The site on this target, a toxin of the type II toxin-antitoxin RelE/ParE family from Alphaproteobacteria, poses a mixed chemical problem. Its strands and loops place aromatic and aliphatic side chains close to several arginines. A binder has to shield the nonpolar surface from water while leaving the neighbouring charges either solvated or paired.

The target sequence is: MTFRIVFRASARRDIEVLAGHSEIRWGKRQTRQYLDELESNIQQLVDNPLRYPEFEPRPNLRRMNCGRHAVFYAVEEGRIEIVRVLHVASDLNQLI

The starting design, a helical minibinder of 63 residues, is: MEEEKGLKYNAFLALLDDVEDDEEAGREIFRQFERYFRRKFGEKYAEILREMFEYWLRRIRSR

In silico complex, binder last:
């Protein structure tokens, strides 16, 4: 049973945004390193797609924390869809 | 605990953004989040979700 990773357009945009913010704050080297870790964690999902907990409001989604971001993904037959990549925050004002 | 609520509000808004062409999908997302927030955090926080949903609904209908 082999899973493939598919990125929703919104997730790709999320990653572009976080990369831009990271470059401003820490520079290109640190951003590349962070993005490499993010990619590595996402690719490892194929080994155990159900490893991370369901996201209680929508049980078809699962949440994997990676650094300061939460990766929301869905497990379908033969594929793992990366839905969104959102910053972990303590309240709404920090996100908006 | 505040981080968890914030993340869930952000996830709600993000999921609504993904279905701007489908009011029924948006309403189903809202119902799921409203039920969860009411149960877990209480009516005050579920009302915040309702305000977000009503704003979203007005916006997509005016396009």
């Amino acid at each position: 049973m082999t899973f493939r990773i598919v990125f929703r357009a919104s997730a790709r945009r999320d990653i572009e945004v976080l990369a831009g913010h990271s470059e401003i704050r820490w520079g290109k080297r640190q951003t590349r390193q962070y993005l490499d870790e993010l990619e590595s964690n996402i690719q490892q999902l194929v080994d155990n797609p159900l490893r991370y907990p369901e996201f209680e409001p929508r049980p078809n989604l699962r949440r994997m924390n990676c650094g300061r971001h939460a990766v929301f993904y869905a497990v379908e037959e033969g594929r793992i869809e990366i839905v969104r990549v959102l910053h972990v925050a303590s309240d709404l004002n920090q996100l908006i | 605990m505040e981080e968890e609520k914030g993340l869930k509000y952000n996830a709600f808004l993000a999921l609504l953004d993904d279905v701007e062409d489908d009011e029924e999908a948006g309403r189903e997302i809202f119902r799921q989040f409203e039920r969860y927030f009411r149960r877990k955090f209480g009516e005050k926080y579920a009302e915040i979700l309702r305000e977000m949903f009503e704003y979203w609904l007005r916006r997509i209908r005016s396009r």

All structures and effects described here are computed predictions, and none has been checked by experiment.

At the start, the binder's first helix lies along the site, with L7, A11, A14 and L15 against the target and the acidic E4, D17 and D18 paired with target arginines. Its second helix covers the target loop from F55 to R58. Each candidate is made from the baseline, meaning the best design so far, and is compared with it.

## Candidate 1: positions 8 and 59

The changes are K to H at position 8 and R to E at position 59. Binder K8 rests on target F55 and P57, close to the like charge of target R63. Binder R59, in the third helix, has no lasting contact.

Against the target, this candidate is a predicted improvement on the baseline, and both changes are carried forward. H8 keeps the packing on target F55 and P57, while binder K5 now meets target L92 and binder R39 forms a salt bridge with target E56. A mostly neutral histidine probably relieves repulsion from target R63, although its share cannot be separated from that of E59.

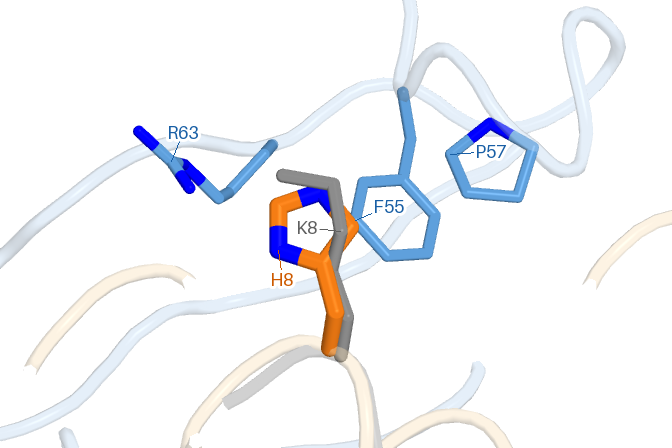
K to H at position 8 beside target F55, P57 and R63, with the old side chain in gray, the new one in orange and target residues in blue. The close-ups each come from a single predicted structure, whose polar contacts are dashed; the text counts only contacts that most of the models share.

## Candidate 2: position 4

The change is E to M at position 4, where the glutamate forms a salt bridge with target R63.

Introduced into this binder, it is a setback for predicted binding, and the baseline stands. M4 only grazes target R63. Methionine has reach but no charge, so the lost ion pair is the likely cost.

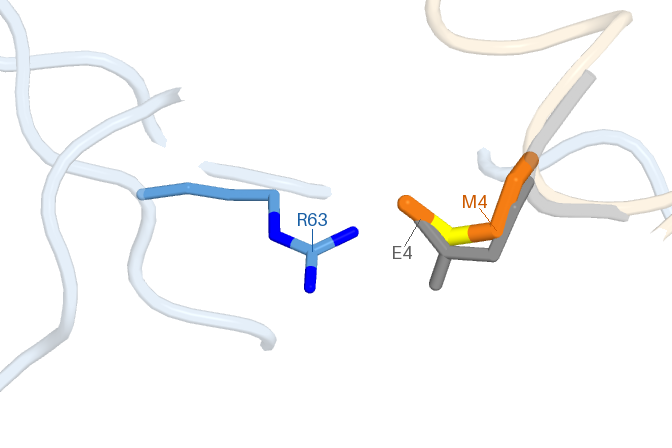
E to M at position 4, with target R63.

## Candidate 3: positions 3 and 5

This candidate combines E to V at position 3 with K to S at position 5. Binder E3 lies against target V88, A89 and S90, and binder K5 against target L92.

The computed effect on binding is strongly detrimental, and neither change is kept. The binder can no longer be placed reliably, so there are no new contacts to read. Valine and serine both favor helices less than the residues they replace, which may loosen the start of the first helix.

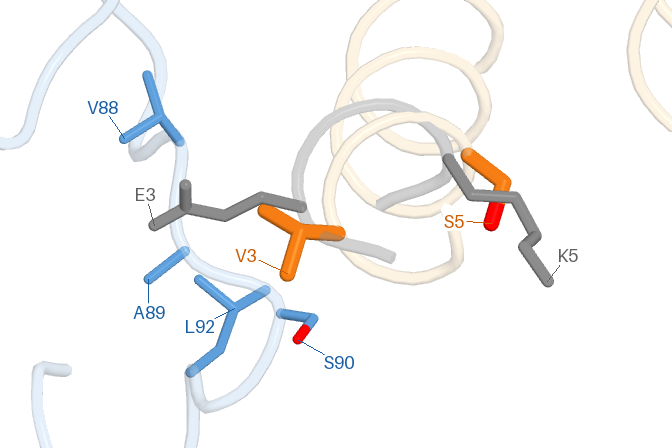
E to V at position 3 and K to S at position 5, with target V88, A89, S90 and L92.

## Candidate 4: positions 4 and 18

The changes are E to D at position 4 and D to T at position 18. Binder E4 pairs with target R63, while binder D18 forms salt bridges with target R8 and R84 and a hydrogen bond with target S10.

With both applied, binding is expected to be greatly reduced, so the baseline stays. No dependable bound arrangement emerges. Shortening one acid and removing another could weaken charge pairing at both ends of the helix, but either change might dominate.

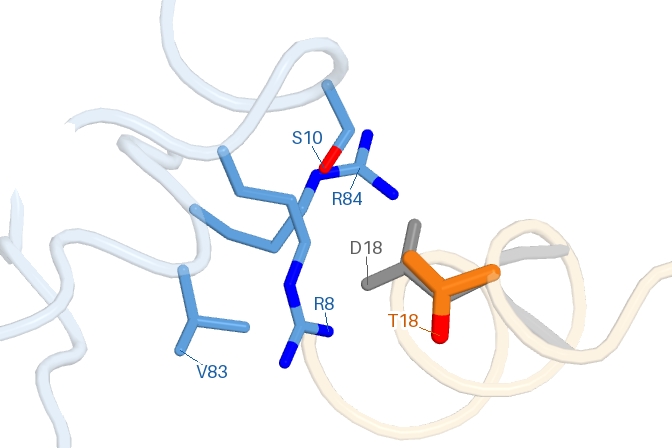
D to T at position 18, superimposed on the baseline pose, with target R8, S10, V83 and R84.

## Candidate 5: positions 2, 18 and 33

Here the changes are E to K at position 2, D to A at position 18 and F to I at position 33. Binder E2 brushes target A89, L92 and N93; D18 engages target R8, S10 and R84; and F33 sits on target F55, P57 and R58.

The modelled interaction suffers severely, and the candidate is dropped. Its position on the target is uncertain. Alanine cannot replace the polar contacts of D18, and isoleucine lacks the broad face of F33. Both are plausible causes, as is the charge reversal at position 2.

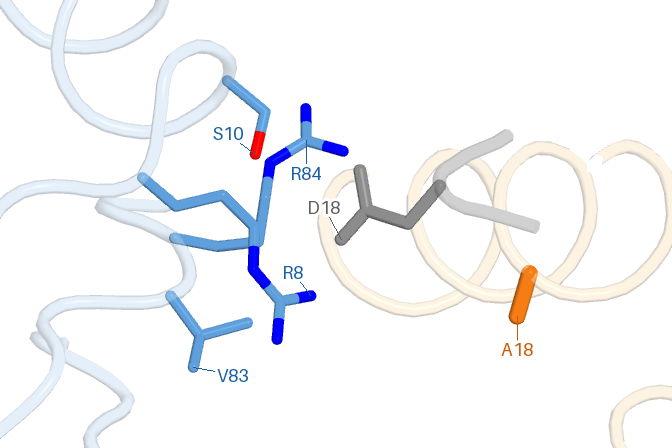
D to A at position 18, superimposed on the baseline pose, with target R8, S10, V83 and R84.

## Candidate 6: positions 5 and 10

The changes are K to I at position 5 and N to F at position 10. Binder K5 leans on target L92, and binder N10 lightly contacts target L86, H87 and A89.

The prediction is a regression from the baseline, which is retained. F10 and binder M52 both pack against target L95, but I5 hardly reaches target L92, and the bridge from binder R39 to target E56 disappears. The added nonpolar contact apparently fails to repay what is lost.

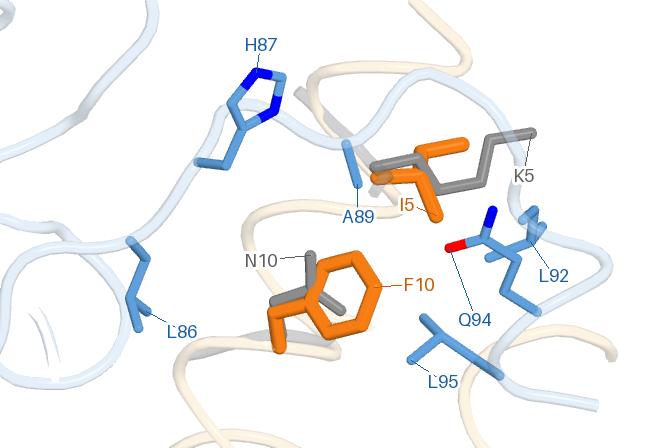
N to F at position 10 and K to I at position 5, with target L86, H87, A89, L92, Q94 and L95.

## Candidate 7: position 2

The change is E to L at position 2, a loop residue that only skims target A89, L92 and N93.

In this binder, leucine is a large setback for computed binding and is not adopted. The complex has no trustworthy geometry, and the faint contacts of E2 do not explain so large an effect.

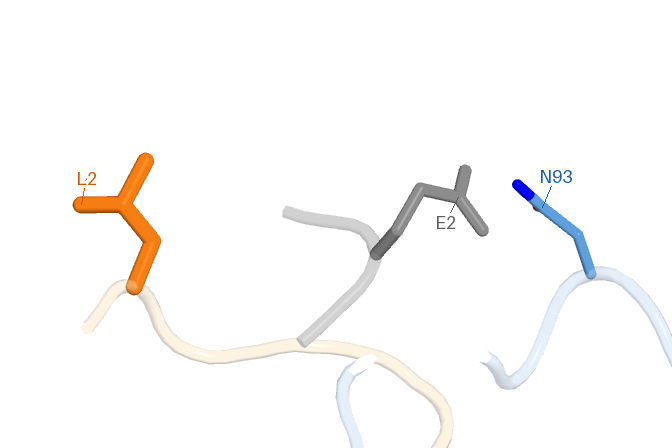
E to L at position 2, superimposed on the baseline pose, with target N93.

## Candidate 8: position 10

The change is N to R at position 10. The asparagine makes only glancing contact with target L86, H87 and A89.

The effect on predicted binding is favorable, and R10 enters the baseline. It forms a hydrogen bond to the backbone of target H87, and binder L7 gains contact with target L86. Meanwhile, binder E3, K5 and Y9 lose their packing on target V88, L92 and L95, respectively. The long arginine probably delivers a hydrogen-bond donor to a backbone carbonyl that asparagine cannot readily reach.

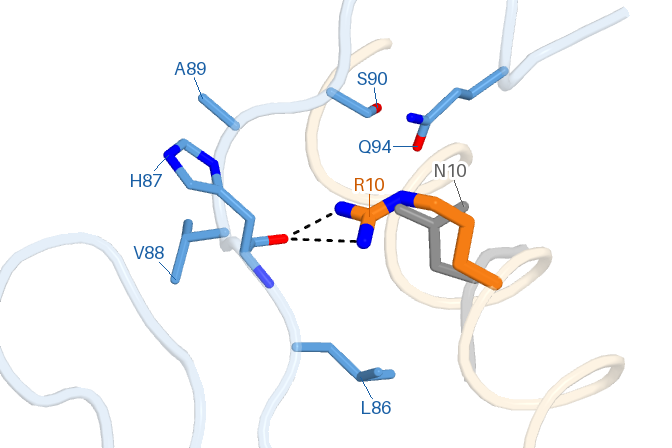
N to R at position 10, with target L86, H87, V88, A89, S90 and Q94.

## Candidate 9: positions 3, 6 and 20

The changes are E to P at position 3, G to L at position 6 and E to G at position 20. Binder E3 now rests on target A89, while G6 and E20 have no persistent partner on the target.

With these applied, binding is predicted to be enhanced, and all three are kept. P3 just touches target S90, L6 and G20 show no stable contact in this structure, and binder L7 loses target L86. The contacts do not explain the gain. It may be conformational, since proline is often accepted in a helix's first turn, leucine supports a helix better than glycine, and glycine suits loops.

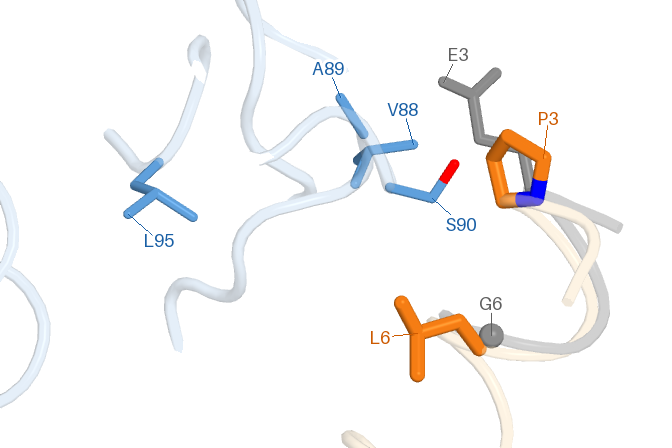
E to P at position 3 and G to L at position 6, with target V88, A89, S90 and L95.

## Candidate 10: positions 10 and 11

This candidate pairs R to M at position 10 with A to F at position 11. Binder R10 hydrogen-bonds to the backbone of target H87, and binder A11 sits against target F55.

The predicted interaction suffers heavily, leaving the baseline in place. No reliable binding mode is found. Methionine cannot make the side-chain hydrogen bond, and phenylalanine may be too large for the space alanine occupies; the two effects cannot be told apart.

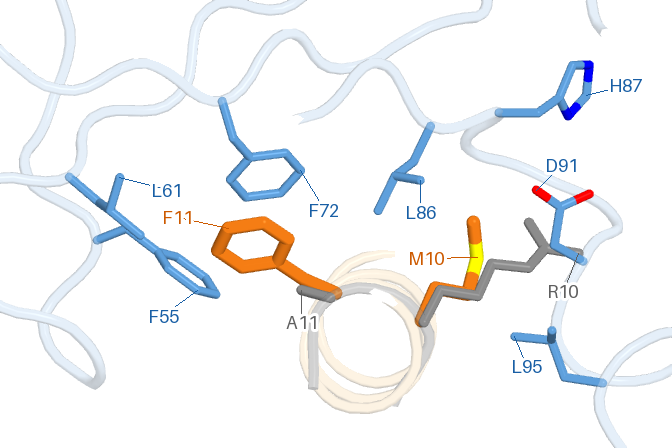
A to F at position 11 and R to M at position 10, with target residues including F55, L61, F72 and H87.

## Candidate 11: positions 17 and 47

The changes are D to E at position 17 and E to R at position 47. In the current baseline, binder D17 scarcely reaches target R84, and E47 in the third helix has no steady partner on the target.

The result is a computed improvement on the baseline, and both changes go forward. E17 forms a salt bridge with target R84, while R47 stays out of contact. Glutamate's extra methylene plausibly brings the charge within pairing distance, though a contribution from R47 cannot be excluded.

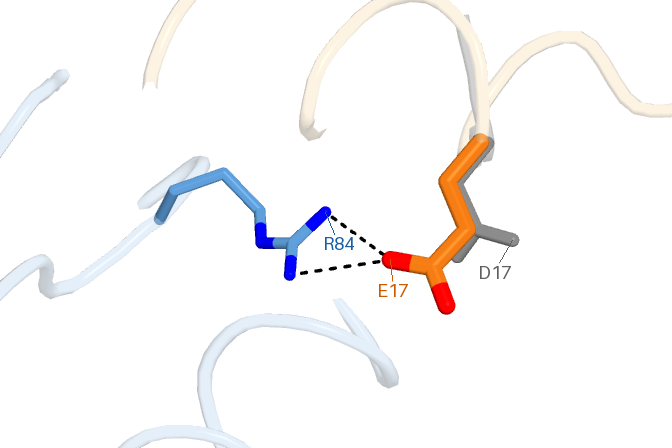
D to E at position 17, with target R84.

## Candidate 12: positions 10 and 15

The changes are R to Q at position 10 and L to Y at position 15. By now binder R10 only brushes target L86, H87, D91, Q94 and L95, and binder L15 packs against target L61.

Introduced together, they are a major setback for predicted binding and are discarded. The binder's placement becomes unreliable. Tyrosine may crowd the space beside target L61, or the arginine may matter more than its light contacts suggest.

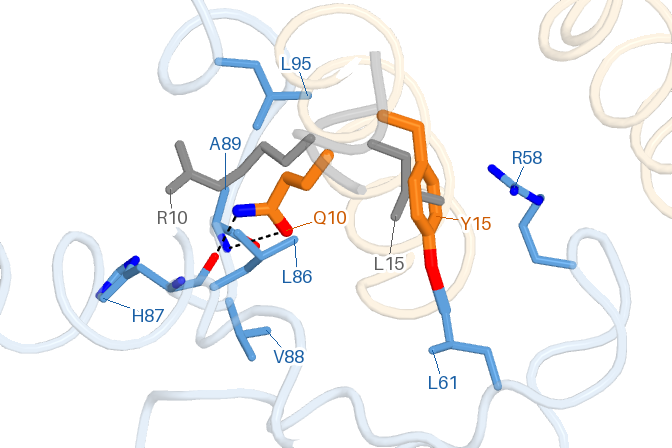
R to Q at position 10 and L to Y at position 15, with target residues including R58, L61, L86 and H87.

## Candidate 13: position 60

The change is I to V at position 60, a third-helix residue with no regular target contact.

The effect on modelled binding is about neutral, and the baseline keeps isoleucine. V60 is also clear of the target, so the missing carbon presumably matters little.

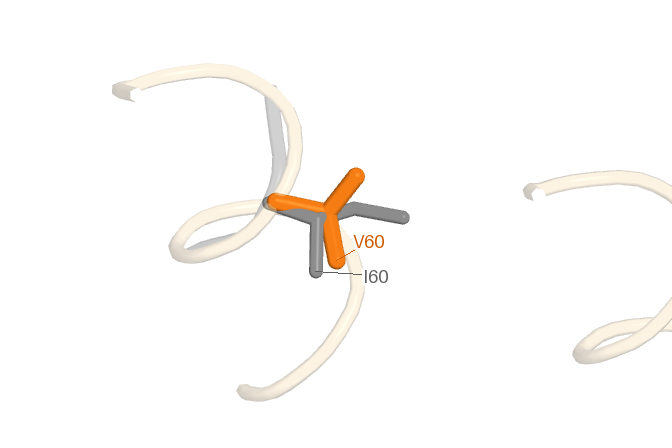
I to V at position 60, with no target residue close enough to draw.

## Candidate 14: position 12

The change is F to M at position 12. Binder F12 belongs to the first helix and makes no sustained contact with the target.

With methionine in place, binding is expected to be sharply reduced, and F12 is retained. M12 makes no sustained contact either, so the interface offers no explanation. The aromatic ring may support the binder's own fold and thereby position the residues that do meet the target.

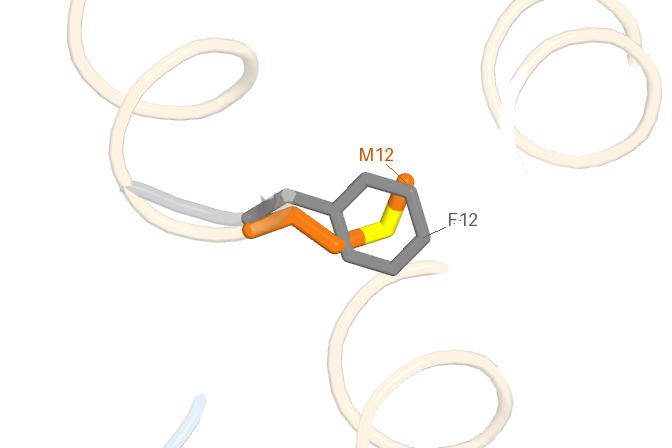
F to M at position 12, with no target residue near enough to show.

## Candidate 15: positions 3, 14 and 33

The changes are P to E at position 3, A to S at position 14 and F to Y at position 33. Binder P3 grazes target V88 and A89. A14 lies against target R84 and L86, with a backbone hydrogen bond to that arginine, and F33 covers target F55 and P57.

The computed interaction suffers greatly, and the baseline is unchanged. No well-defined complex results. Glutamate occupies position 3 in earlier baselines, so suspicion falls more on the new hydroxyls, which may be costly to bury at packed positions. Neither is tested alone.

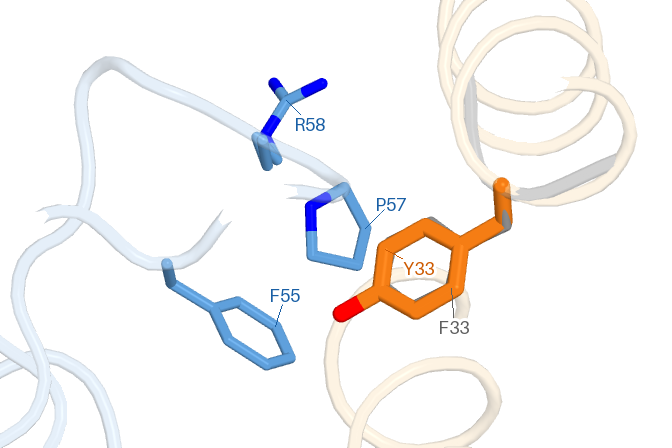
F to Y at position 33, superimposed on the baseline pose, with target F55, P57 and R58.

## Candidate 16: positions 2 and 60

The changes are E to N at position 2 and I to V at position 60. Neither binder residue holds a target contact in this baseline.

The prediction shows essentially no difference from the baseline, which stays. N2 and V60 also remain free of the target. Position 2 seems not to need a negative charge; the contrast with leucine may reflect a preference for polarity, although the baselines differ.

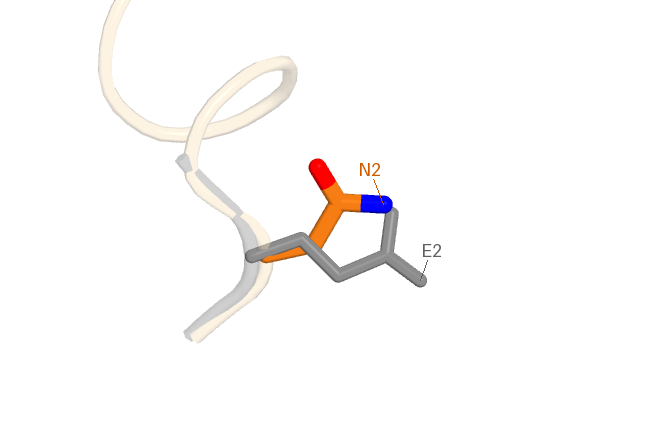
E to N at position 2, with no target residue within drawing range.

## Candidate 17: positions 35, 52 and 60

This candidate carries R to E at position 35, M to L at position 52 and I to V at position 60. None of these residues, in the binder's second and third helices, consistently touches the target.

In this binder the set is roughly neutral for predicted binding and is not taken forward. The replacements gain no contacts, which probably accounts for the tolerance.

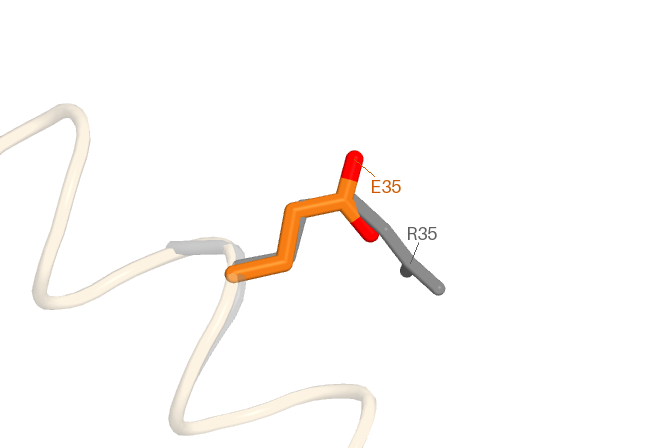
R to E at position 35, with no target residue close enough to appear.

## Candidate 18: positions 31 and 35

The changes are R to E at position 31 and R to E at position 35, both second-helix sites without lasting target contact.

Their effect on computed binding is about neutral, so the baseline keeps its arginines. Neither glutamate finds a target partner. Despite the site's many arginines, negative charge added away from them appears to bring no benefit.

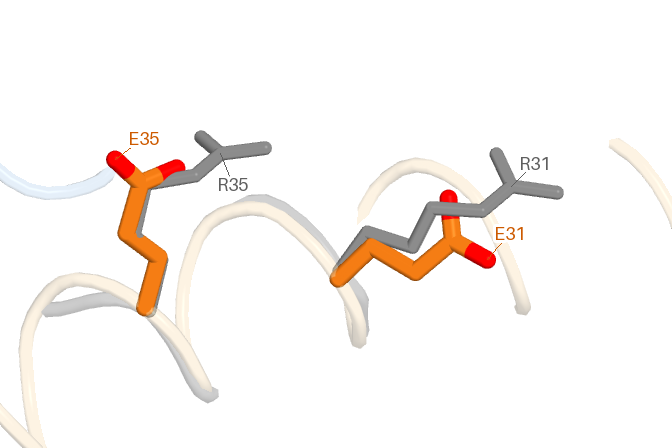
R to E at positions 31 and 35, with no target residue near enough to draw.

## Candidate 19: position 62

The change is S to A at position 62, near the binder's C terminus and without stable target contact.

With alanine there, binding is predicted to be roughly maintained, and the baseline stands. A62 likewise makes no contact, suggesting that the hydroxyl plays little part in recognition.

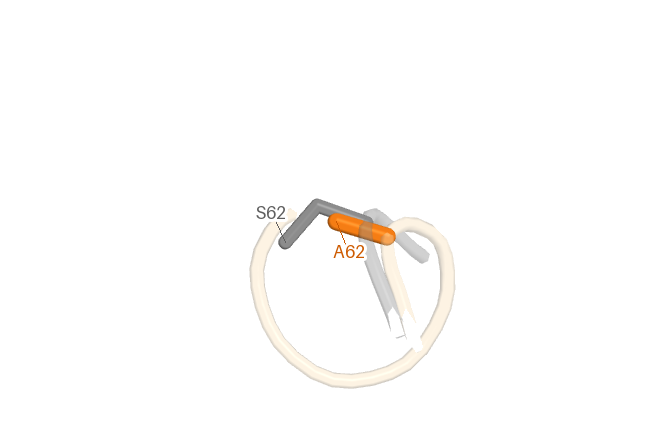
S to A at position 62, with no target residue close enough to show.

## The resulting design

The best design overall is candidate 11, whose predicted binding is far better than that of the start and whose interface is modelled with confidence. It differs from the start by carrying P3, L6, H8, R10, E17, G20, R47 and E59.

Its sequence is: MEPEKLLHYRAFLALLEDVGDDEEAGREIFRQFERYFRRKFGEKYARILREMFEYWLREIRSR

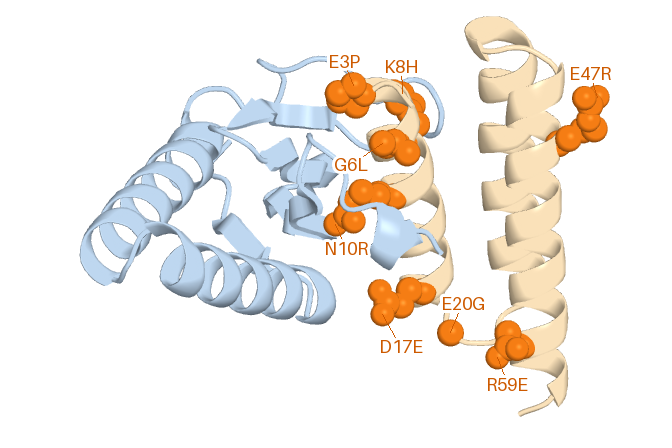
The whole final complex, with the target in pale blue, the binder in pale orange and the side chains that differ from the start as orange spheres.

The predictions favor a first helix with acids placed to reach particular arginines. Binder E4 pairs with target R63, E17 with target R84, and D18 with target R8 and R84 while hydrogen-bonding to target S10. The evidence is most direct at position 4, where the acid is removed on its own.

Between these charges, they favor closely fitted, largely nonpolar side chains. In the final model, binder L6 meets target L92 and L95, L7 covers target R63, A70 and F72, and L15 meets target L61. The small A11 fits against target F55, and A14 against target R84 and L86. Binder H8 and F33 share target F55 and P57, Y36 lies on target E56 and P57, and I29 and Q32 engage target R58 by packing and hydrogen bonding, respectively. Arginine is favored at position 10, although its hydrogen bond does not persist, and phenylalanine at position 12 despite its lack of contact.

The predictions argue against methionine at position 4 or 12 and leucine at position 2. More tentatively, because these come from combined changes, they disfavor lysine at position 8, loss of the acid at 18, bulky rings at 11 or 15, and hydroxyls at 14 or 33. Positions 31, 35, 52, 60 and 62 tolerate the changes tried but offer no predicted gain.